Tuning an antibody Fv against an ArsR family regulator

Let's begin with a glutamine. It sits at the end of a helix in our target, a bacterial transcriptional regulator of the ArsR family, and both chains of our starting antibody fragment close around it. Every structure and binding outcome you will meet here comes from a predictive model, and none has been measured.

Here is the target: MAKLNDQTLEHVAQRFKILGEPMRLRLLACLQQGERCVQDLVSETGAGQANVSKHLSLMISHGILGRRKEGLHVYYFIADDSVYDLCDLVCESIAEKAEGVQRLFSQAGG

And here is the starting design: VH: EVTLKESGPALVKPTQTLTLTCTFSGFSLDTIGSLVGWIRQPPGKALEWLANIFSNDEKYYNPSLKNRLTISKDTSKNQVVLTMTNMDPVDTATYYCARGDSAIFIVWGQGTMVTVSS VL: DIQMTQSPSSLSASVGDRVTITCLASEDIYKRLAWYQQKPGKAPKLLIYAARRLQSGVPSRFSGSGSGTDYTLTISSLQPEDFATYYCQQNLRRTKTFGGGTKVEIK

Computed backbone of the complex, before any changes:
Amino acid sequence: MAKLNDQTLEHVAQRFKILGEPMRLRLLACLQQGERCVQDLVSETGAGQANVSKHLSLMISHGILGRRKEGLHVYYFIADDSVYDLCDLVCESIAEKAEGVQRLFSQAGG
Amino acid sequence: EVTLKESGPALVKPTQTLTLTCTFSGFSLDTIGSLVGWIRQPPGKALEWLANIFSNDEKYYNPSLKNRLTISKDTSKNQVVLTMTNMDPVDTATYYCARGDSAIFIVWGQGTMVTVSS
Amino acid sequence: DIQMTQSPSSLSASVGDRVTITCLASEDIYKRLAWYQQKPGKAPKLLIYAARRLQSGVPSRFSGSGSGTDYTLTISSLQPEDFATYYCQQNLRRTKTFGGGTKVEIK
Repeated sequence: MAKLNDQTLEHVAQRFKILGEPMRLRLLACLQQGERCVQDLVSETGAGQANVSKHLSLMISHGILGRRKEGLHVYYFIADDSVYDLCDLVCESIAEKAEGVQRLFSQAGG
Repeated sequence: EVTLKESGPALVKPTQTLTLTCTFSGFSLDTIGSLVGWIRQPPGKALEWLANIFSNDEKYYNPSLKNRLTISKDTSKNQVVLTMTNMDPVDTATYYCARGDSAIFIVWGQGTMVTVSS
Repeated sequence: DIQMTQSPSSLSASVGDRVTITCLASEDIYKRLAWYQQKPGKAPKLLIYAARRLQSGVPSRFSGSGSGTDYTLTISSLQPEDFATYYCQQNLRRTKTFGGGTKVEIK
């Protein structure tokens, strides 16, 4: 486990705040299989373009995403793959708790 | 359990169009970012990616083959179809379909050998 | 397109050897790299994703490392079932590219 100290505490907190938004997590899921343009992300998420662009810009400014221009198109990609480590850990923890609660409320031995 | 199986002709004549069907089970092609892809491998040679189709119907093709490939899906039948036009003996290969998710090409079909000869 | 250059194209090794395989990308791929194992007559099997993460069920003797353009697959102690061909593959771009493969043979 990484040790928190005065120098790292603010940086770590900011990363969790960036990931604490459902739309940004949805965009990260879309980007797992490779780079995407804004139009593709809008189509897949069903969100408005201004909303998608706002979240992408935020993640760019914090180094989570990168972007590249090819002709008239801009493509976004994961520049910092550690965000997936965090999401996987949290998802696994939530799943364990959900399974425990389900076992307590099982309707029949089964 | 996730499974994929390729089906189609084992023999195709030069210039003909190849149609391959990937029938899958154990997952739905409806999760954001999920995909099915096609990869081929000529005997004794390296893997070559052909095409991907995403749950939202986005399609991406190998640039060197893009004019010959068409990929489509039928989610009601759990199928993905690849069509490749103007077949040539150099296209002789084993053709695989595979499920992609958070990691690329997680589960592969067993492959189907397609021979192109007169 | 991003070209993936894999080296060596083949190598001979004995059971118990430490084996390293290199994959070089033509540009930074930000650890968006997978490793596959393929045995003769079988479909490829995913070993490593995101450059360093082990796929479920893959033995811990397999490891991946690297960043930028340079990536490595390491088998810390080669086992009889590890004689196979290994492929790297980038998934940064929407168009995918495989390396040329590395055949690991019995010495």

Numbering runs sequentially along each chain, with no antibody scheme. Binder residues carry VH or VL, and unprefixed residues belong to the target. Our glutamine is Q33, and around it lie the acidic E35, D40 and E44, the ring of F77, and a helix bearing D81, Y84, D85 and D88. Each round starts from the best design so far, which I call the parent sequence.

Round 1. The change is VH G33→A, in CDR-H1, and the predicted verdict is neutral for binding. Glycine here makes a backbone hydrogen bond to E44, and alanine makes the same one. That bond needs no side chain, and the added methyl finds nothing new in this setting. We keep the parent sequence.

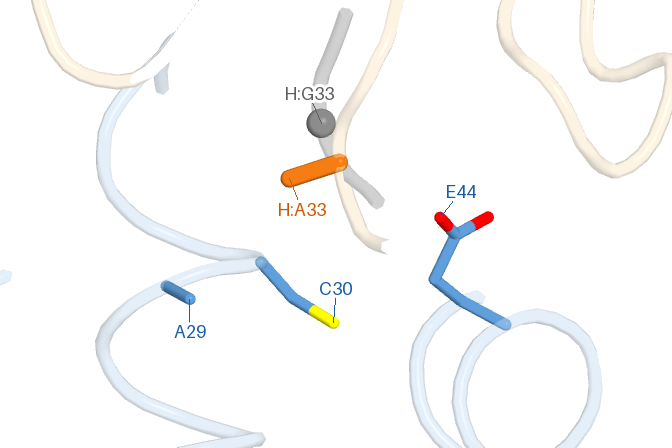
VH G33→A near A29, C30 and E44, with the old side chain in gray, the new one in orange and target residues in blue. The close-ups each come from a single predicted structure, whose polar contacts are dashed; a bond that most other predictions lack is treated as absent in the text.

Round 2. VH A103→G, in CDR-H3, is expected to lower affinity sharply. The alanine hydrogen bonds to Q33 through its backbone, while the glycine variant cannot be placed reliably on the target. Glycine could make the same bond, so perhaps its flexibility unsettles the loop in this particular sequence. The change is dropped.

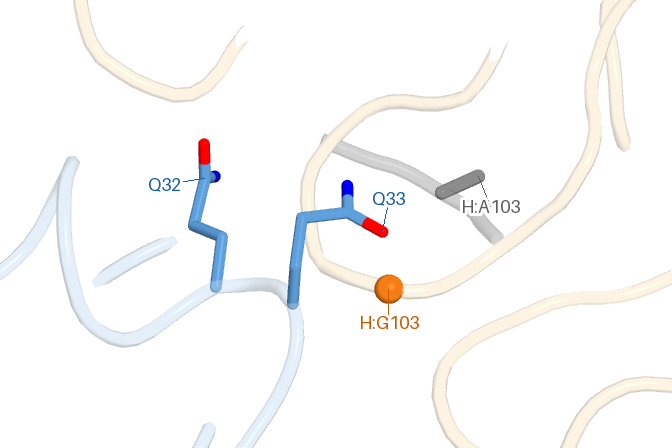
VH A103→G near Q32 and Q33, with the variant laid onto the parent's pose.

Round 3. With VH E58→D in CDR-H2 and VL R93→Q in CDR-L3, computed binding comes out about equal to the parent sequence. The shorter VH D58 loses a salt bridge to R36 and stays near the negative D40. VL Q93 gives up a salt bridge to E35 but escapes repulsion from R68. New hydrogen bonds to Q32 and Y84 appear elsewhere, so gains and losses may cancel. Neither change is kept.

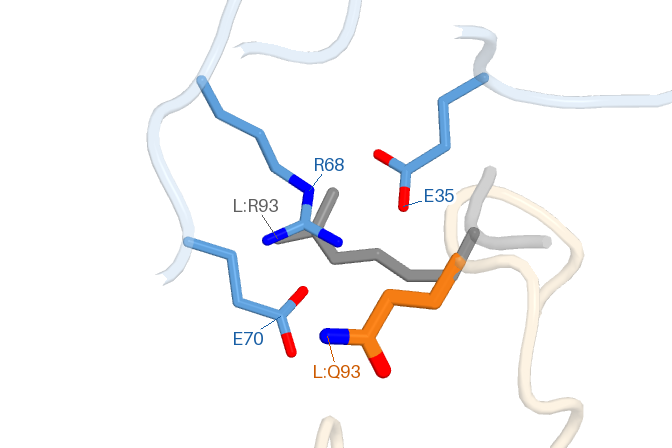
VL R93→Q beside E35, R68 and E70.

Round 4. Honestly, the VH I32→K mutant looks like a step backward in the prediction. This CDR-H1 isoleucine rests against R26, C30 and E44. Lysine might seem a natural partner for E44, but it would also bring a positive charge toward R26 and remove a branched, nonpolar surface. That is only an inference, since the variant has no dependable pose. Isoleucine stays.

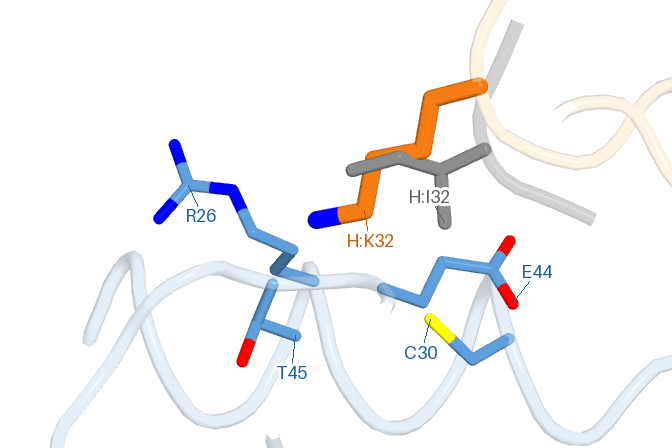
VH I32→K laid onto the parent's pose, among R26, C30, E44 and T45.

Round 5. With the parent sequence as the baseline, VL L92→D greatly lowers predicted affinity. This CDR-L3 leucine pairs its backbone with that of E35 and lays its side chain on F77. The model cannot settle where the variant sits, but a carboxylate probably fits poorly between an aromatic ring and another acid. We keep leucine.

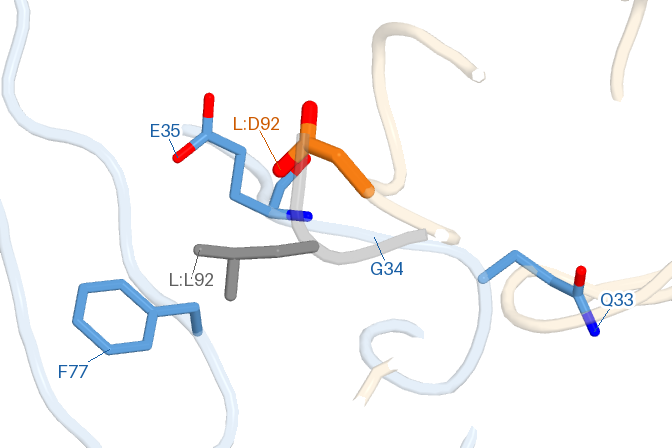
VL L92→D laid onto the parent's pose, near Q33, G34, E35 and F77.

Round 6. In our calculations, VL K96→R is predicted to strengthen binding. Both residues reach from CDR-L3 to hydrogen bond with the backbone of Q33, and nearby VL R94 now gains a backbone hydrogen bond to E35. Arginine's broad, flat tip may hold the same anchor while seating the loop better. This variant becomes the parent sequence.

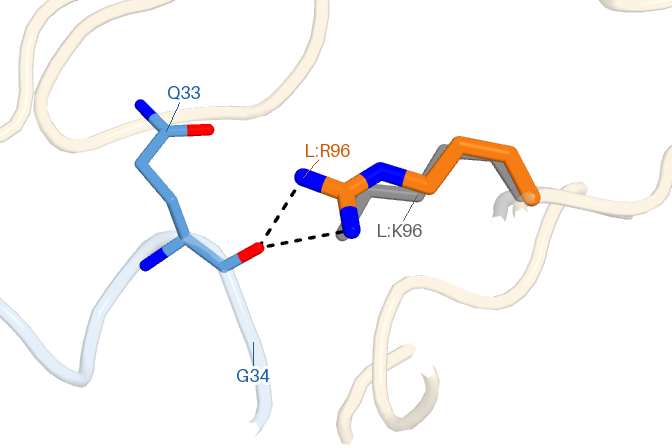
VL K96→R beside Q33 and G34.

Round 7. The change is VH A103→G, now on the new parent sequence, and the computed verdict is destabilizing for binding. Alanine only grazes Q33 here, and glycine only grazes Q32. VH S102 gains a hydrogen bond to Q32, but VH I32 leaves C30 and E44, and VH G33 loses its bond to E44. The cost therefore seems to fall on a different loop, CDR-H1. We set the change aside.

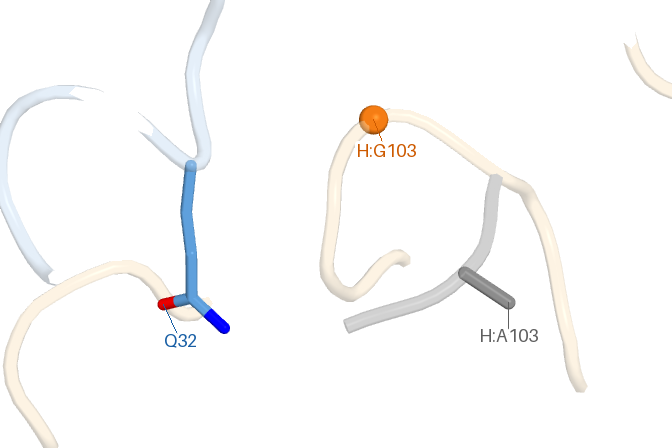
VH A103→G near Q32, with the old binder laid onto the new pose.

Round 8. VH D101→H together with VL R52→K is expected to lower affinity. In CDR-H3, the aspartate's backbone hydrogen bond to Q33 disappears, and histidine finds no lasting contact. In CDR-L2, arginine's salt bridge to D85 fades to a faint touch, perhaps because lysine is shorter. Either loss could matter, and neither change goes forward.

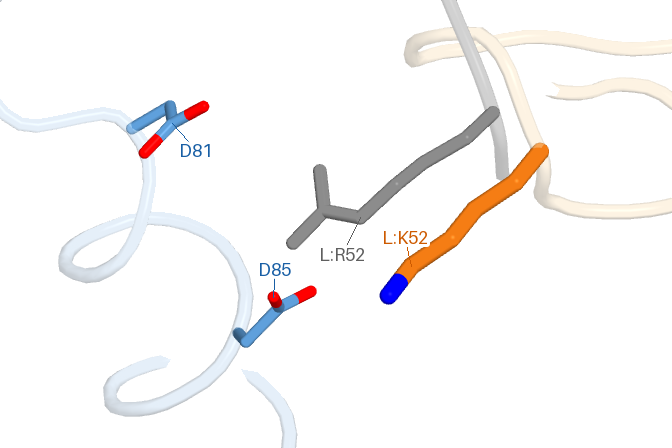
VL R52→K facing D81 and D85.

Round 9. With VH E58→A and VL R32→N, modelled binding comes out stronger than for the parent sequence. VH E58 presses against D40, acid against acid, and alanine removes that charge while staying just within reach. In CDR-L1, VL R32 brushes Q32, I78, D81 and Y84, whereas asparagine brushes only I78. Relief of repulsion is a plausible explanation, but we cannot divide the credit. Both changes enter the parent sequence.

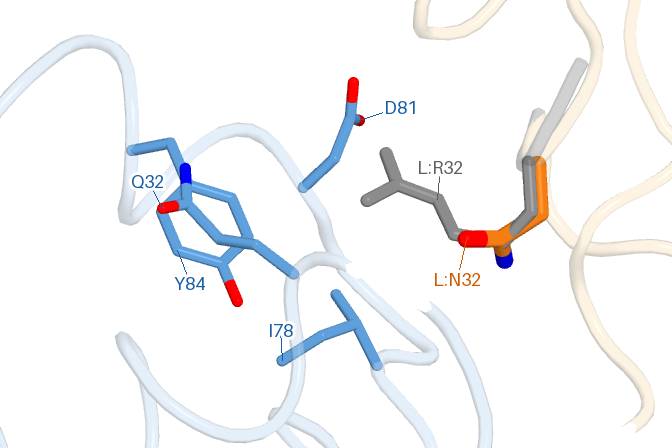
VL R32→N with Q32, I78, D81 and Y84.

Round 10. The mutant combining VH G33→A, VH A103→G and VH I104→A honestly looks like an improvement in the prediction. VH A33 nestles against C30 and makes backbone hydrogen bonds to Q33 and E44, which glycine was only skimming. VH G103 keeps the bond to Q33 and adds a backbone pairing with Q32, while VH A104 gives up a marginal touch on Q33. VH G100 gains a bond to Q33 as VH D101 and VL R96 each lose one. Notice that two of these changes did not help alone. Perhaps the smaller CDR-H3 side chains let both loops settle together. All three are carried forward.

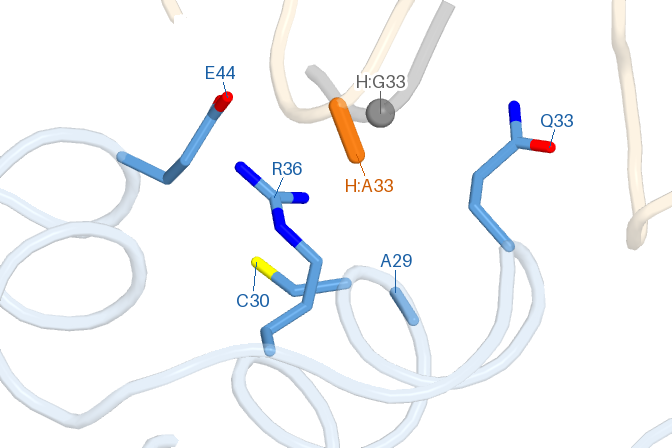
VH G33→A among A29, C30, Q33, R36 and E44.

Round 11. Against that parent sequence, VH A33→G with VH G103→A lowers predicted affinity by a wide margin. VH G33 holds E44 but lets go of C30 and Q33. VH A103 loses the bonds to Q32 and Q33 and lies against Y84, and new VL contacts with Y84 and D88 hint at a shifted pose. Only VH A104 survives from round 10 in this variant, so it seems unable to deliver that gain alone. The parent sequence stands.

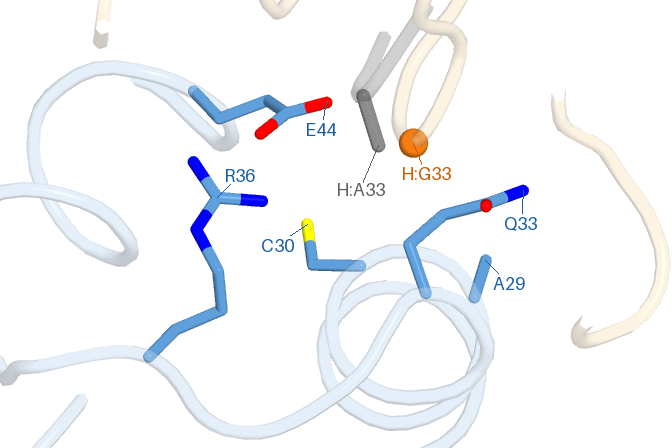
VH A33→G among A29, C30, Q33, R36 and E44.

Round 12. In our calculations, VH I106→V is predicted to leave binding essentially unchanged. Neither residue at this CDR-H3 position has a persistent contact with the target, so trimming one carbon presumably goes unnoticed at the interface. We stay with isoleucine.

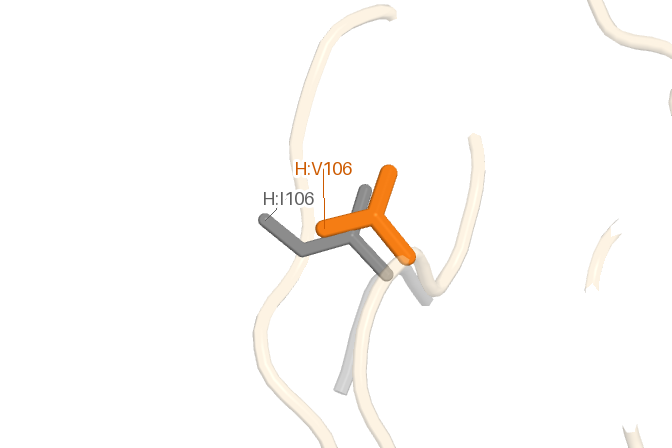
VH I106→V, with no target residue close enough to be drawn.

Round 13. The changes are VH F54→E and VL N91→L, and the predicted verdict is strongly destabilizing for binding. The CDR-H2 phenylalanine covers Q33 and R36. Glutamate forms a salt bridge to R36 but lands near the negative E44, while VH A33 loses C30 and E44 and VH Y60 loses D40. In CDR-L3, VL position 91 makes only glancing contact either way. I suspect the ring's replacement, although this pair cannot prove it. Both are discarded.

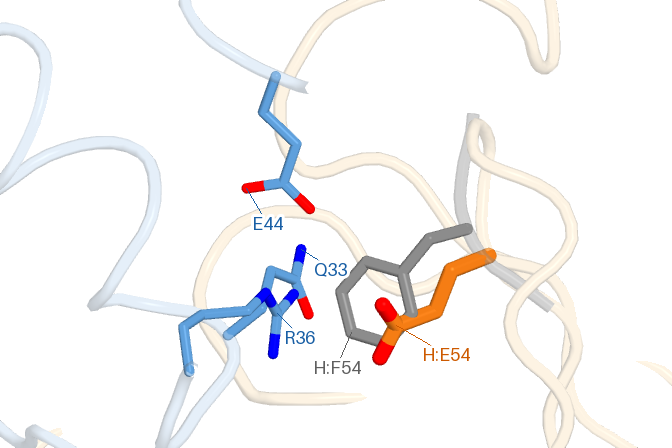
VH F54→E beside Q33, R36 and E44.

Round 14. VL R52→H with VL R94→V is expected to leave affinity intact. Histidine gives up salt bridges to D81 and D85. Valine gives up those to E35 and E70 and a hydrogen bond to Y75, yet it still leans on E35 and Y75 and bonds to E35 through its backbone. It also removes a positive charge near R68, which may help offset the losses. The parent sequence is unchanged.

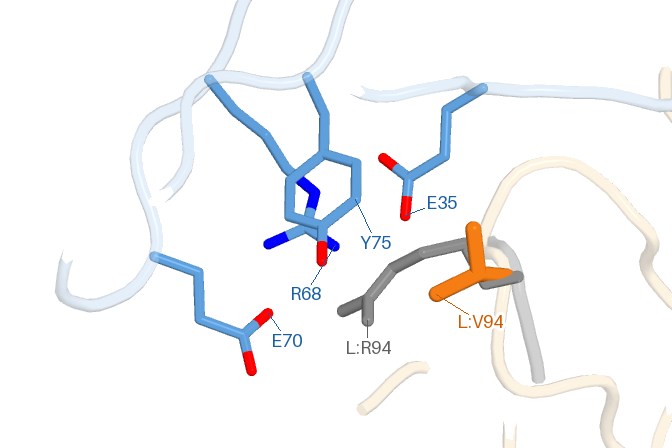
VL R94→V with E35, R68, E70 and Y75.

Round 15. With VH L35→G, VH A58→D and VL R94→Q, computed binding comes out far weaker than for the parent sequence. Glycine removes the CDR-H1 leucine's packing against Q33, and aspartate puts a negative charge near D40 and E44. Glutamine bonds to the backbone of E35, but loses arginine's salt bridges along with the packing that valine preserved. Each could contribute, and we keep none.

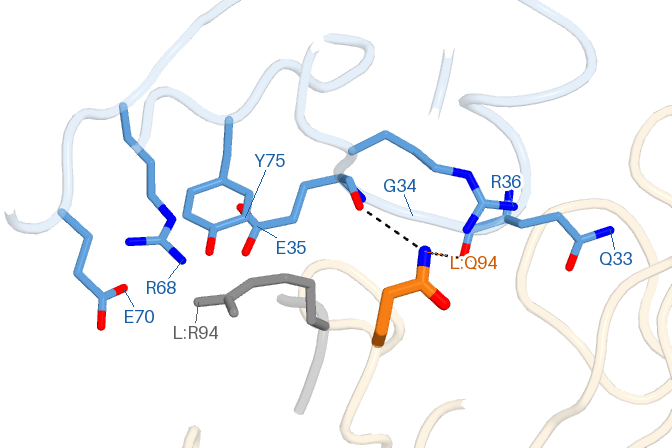
VL R94→Q with nearby residues including E35, R68, E70 and Y75.

Round 16. Honestly, the mutant with VL Y49→R and VL R53→N looks like a wash in the model. In CDR-L2, VL R53 lies on Y84 and forms salt bridges to D85 and D88, whereas asparagine offers just a hydrogen bond to D88. Meanwhile, framework position VL 49 goes from scarcely reaching D88 to forming a salt bridge with it. The acidic helix may accept a positive charge from either position. We retain the parent sequence.

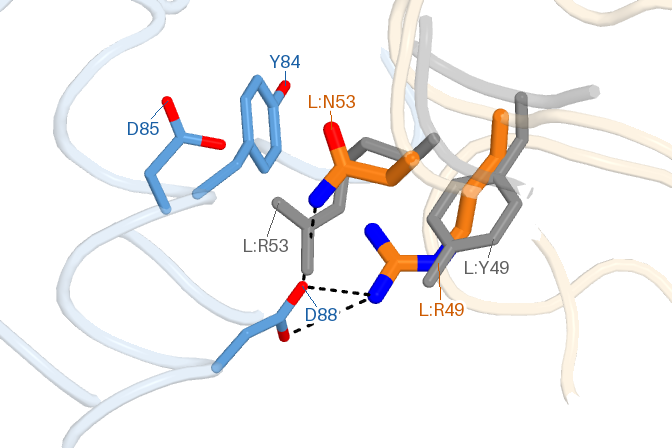
VL R53→N and VL Y49→R facing Y84, D85 and D88.

Round 17. Taking the parent sequence as the baseline, VH A33→G, VH L35→M and VH S102→K together lower predicted affinity. Glycine keeps the backbone bonds to Q33 and E44 but loses C30, and methionine rests on Q33 as leucine does. In CDR-H3, lysine trades serine's slight contact with Q32 and Q33 for packing on Y84 and a salt bridge to D88. Losing C30 may matter, but with hydrogen bonds also gained elsewhere, the contacts do not fully explain the drop. These changes are left behind.

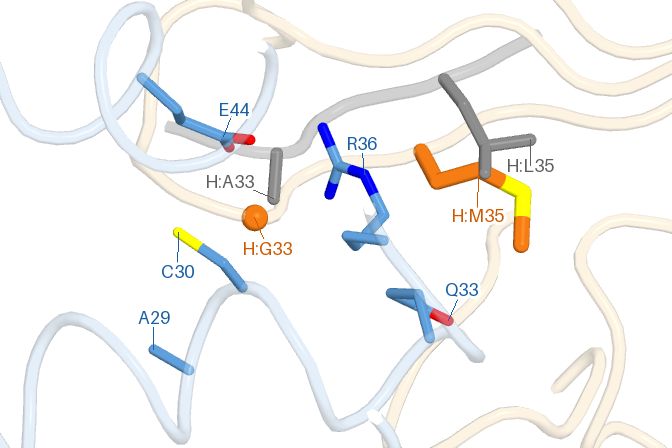
VH A33→G and VH L35→M near A29, C30, Q33, R36 and E44.

So the best design overall is the one from round 10. It carries VH G33→A, VH E58→A, VH A103→G, VH I104→A, VL R32→N and VL K96→R. It is predicted to bind far better than the start, with moderate confidence in the modelled interface.

Here is its sequence: VH: EVTLKESGPALVKPTQTLTLTCTFSGFSLDTIASLVGWIRQPPGKALEWLANIFSNDAKYYNPSLKNRLTISKDTSKNQVVLTMTNMDPVDTATYYCARGDSGAFIVWGQGTMVTVSS VL: DIQMTQSPSSLSASVGDRVTITCLASEDIYKNLAWYQQKPGKAPKLLIYAARRLQSGVPSRFSGSGSGTDYTLTISSLQPEDFATYYCQQNLRRTRTFGGGTKVEIK

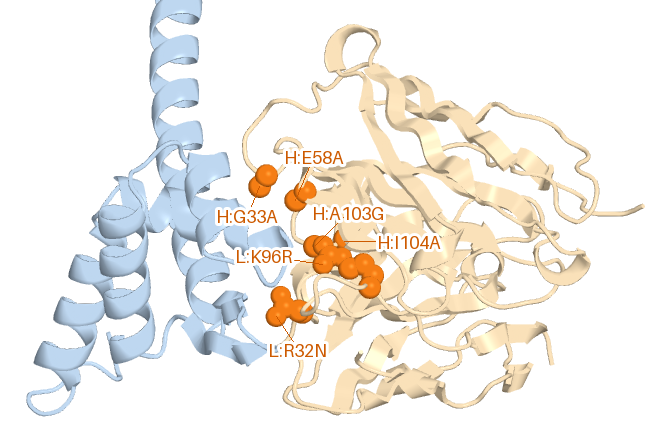
The whole final complex, with the target in pale blue, the binder in pale orange and side chains that differ from the start as orange spheres.

What does this target want from a binder? The predictions favor a close fit around Q33, with nonpolar cover from VH L35 and VH F54, backbone hydrogen bonds from CDR-H3, and arginine over lysine at VL 96. On either side they favor hydrophobic residues, VH I32 against C30 and VL L92 against F77. They favor the small VH A33, VH G103 and VH A104 as a set, since that glycine introduced alone weakens predicted binding.

Farther out, positive VL side chains suit the acids at E35, D81, D85 and D88, although several of those salt bridges can be traded away at little predicted cost. What the predictions disfavor is charge in place of the hydrophobic contacts and, less certainly, stripping the cover from Q33 or pointing acidic CDR-H2 side chains toward D40 and E44.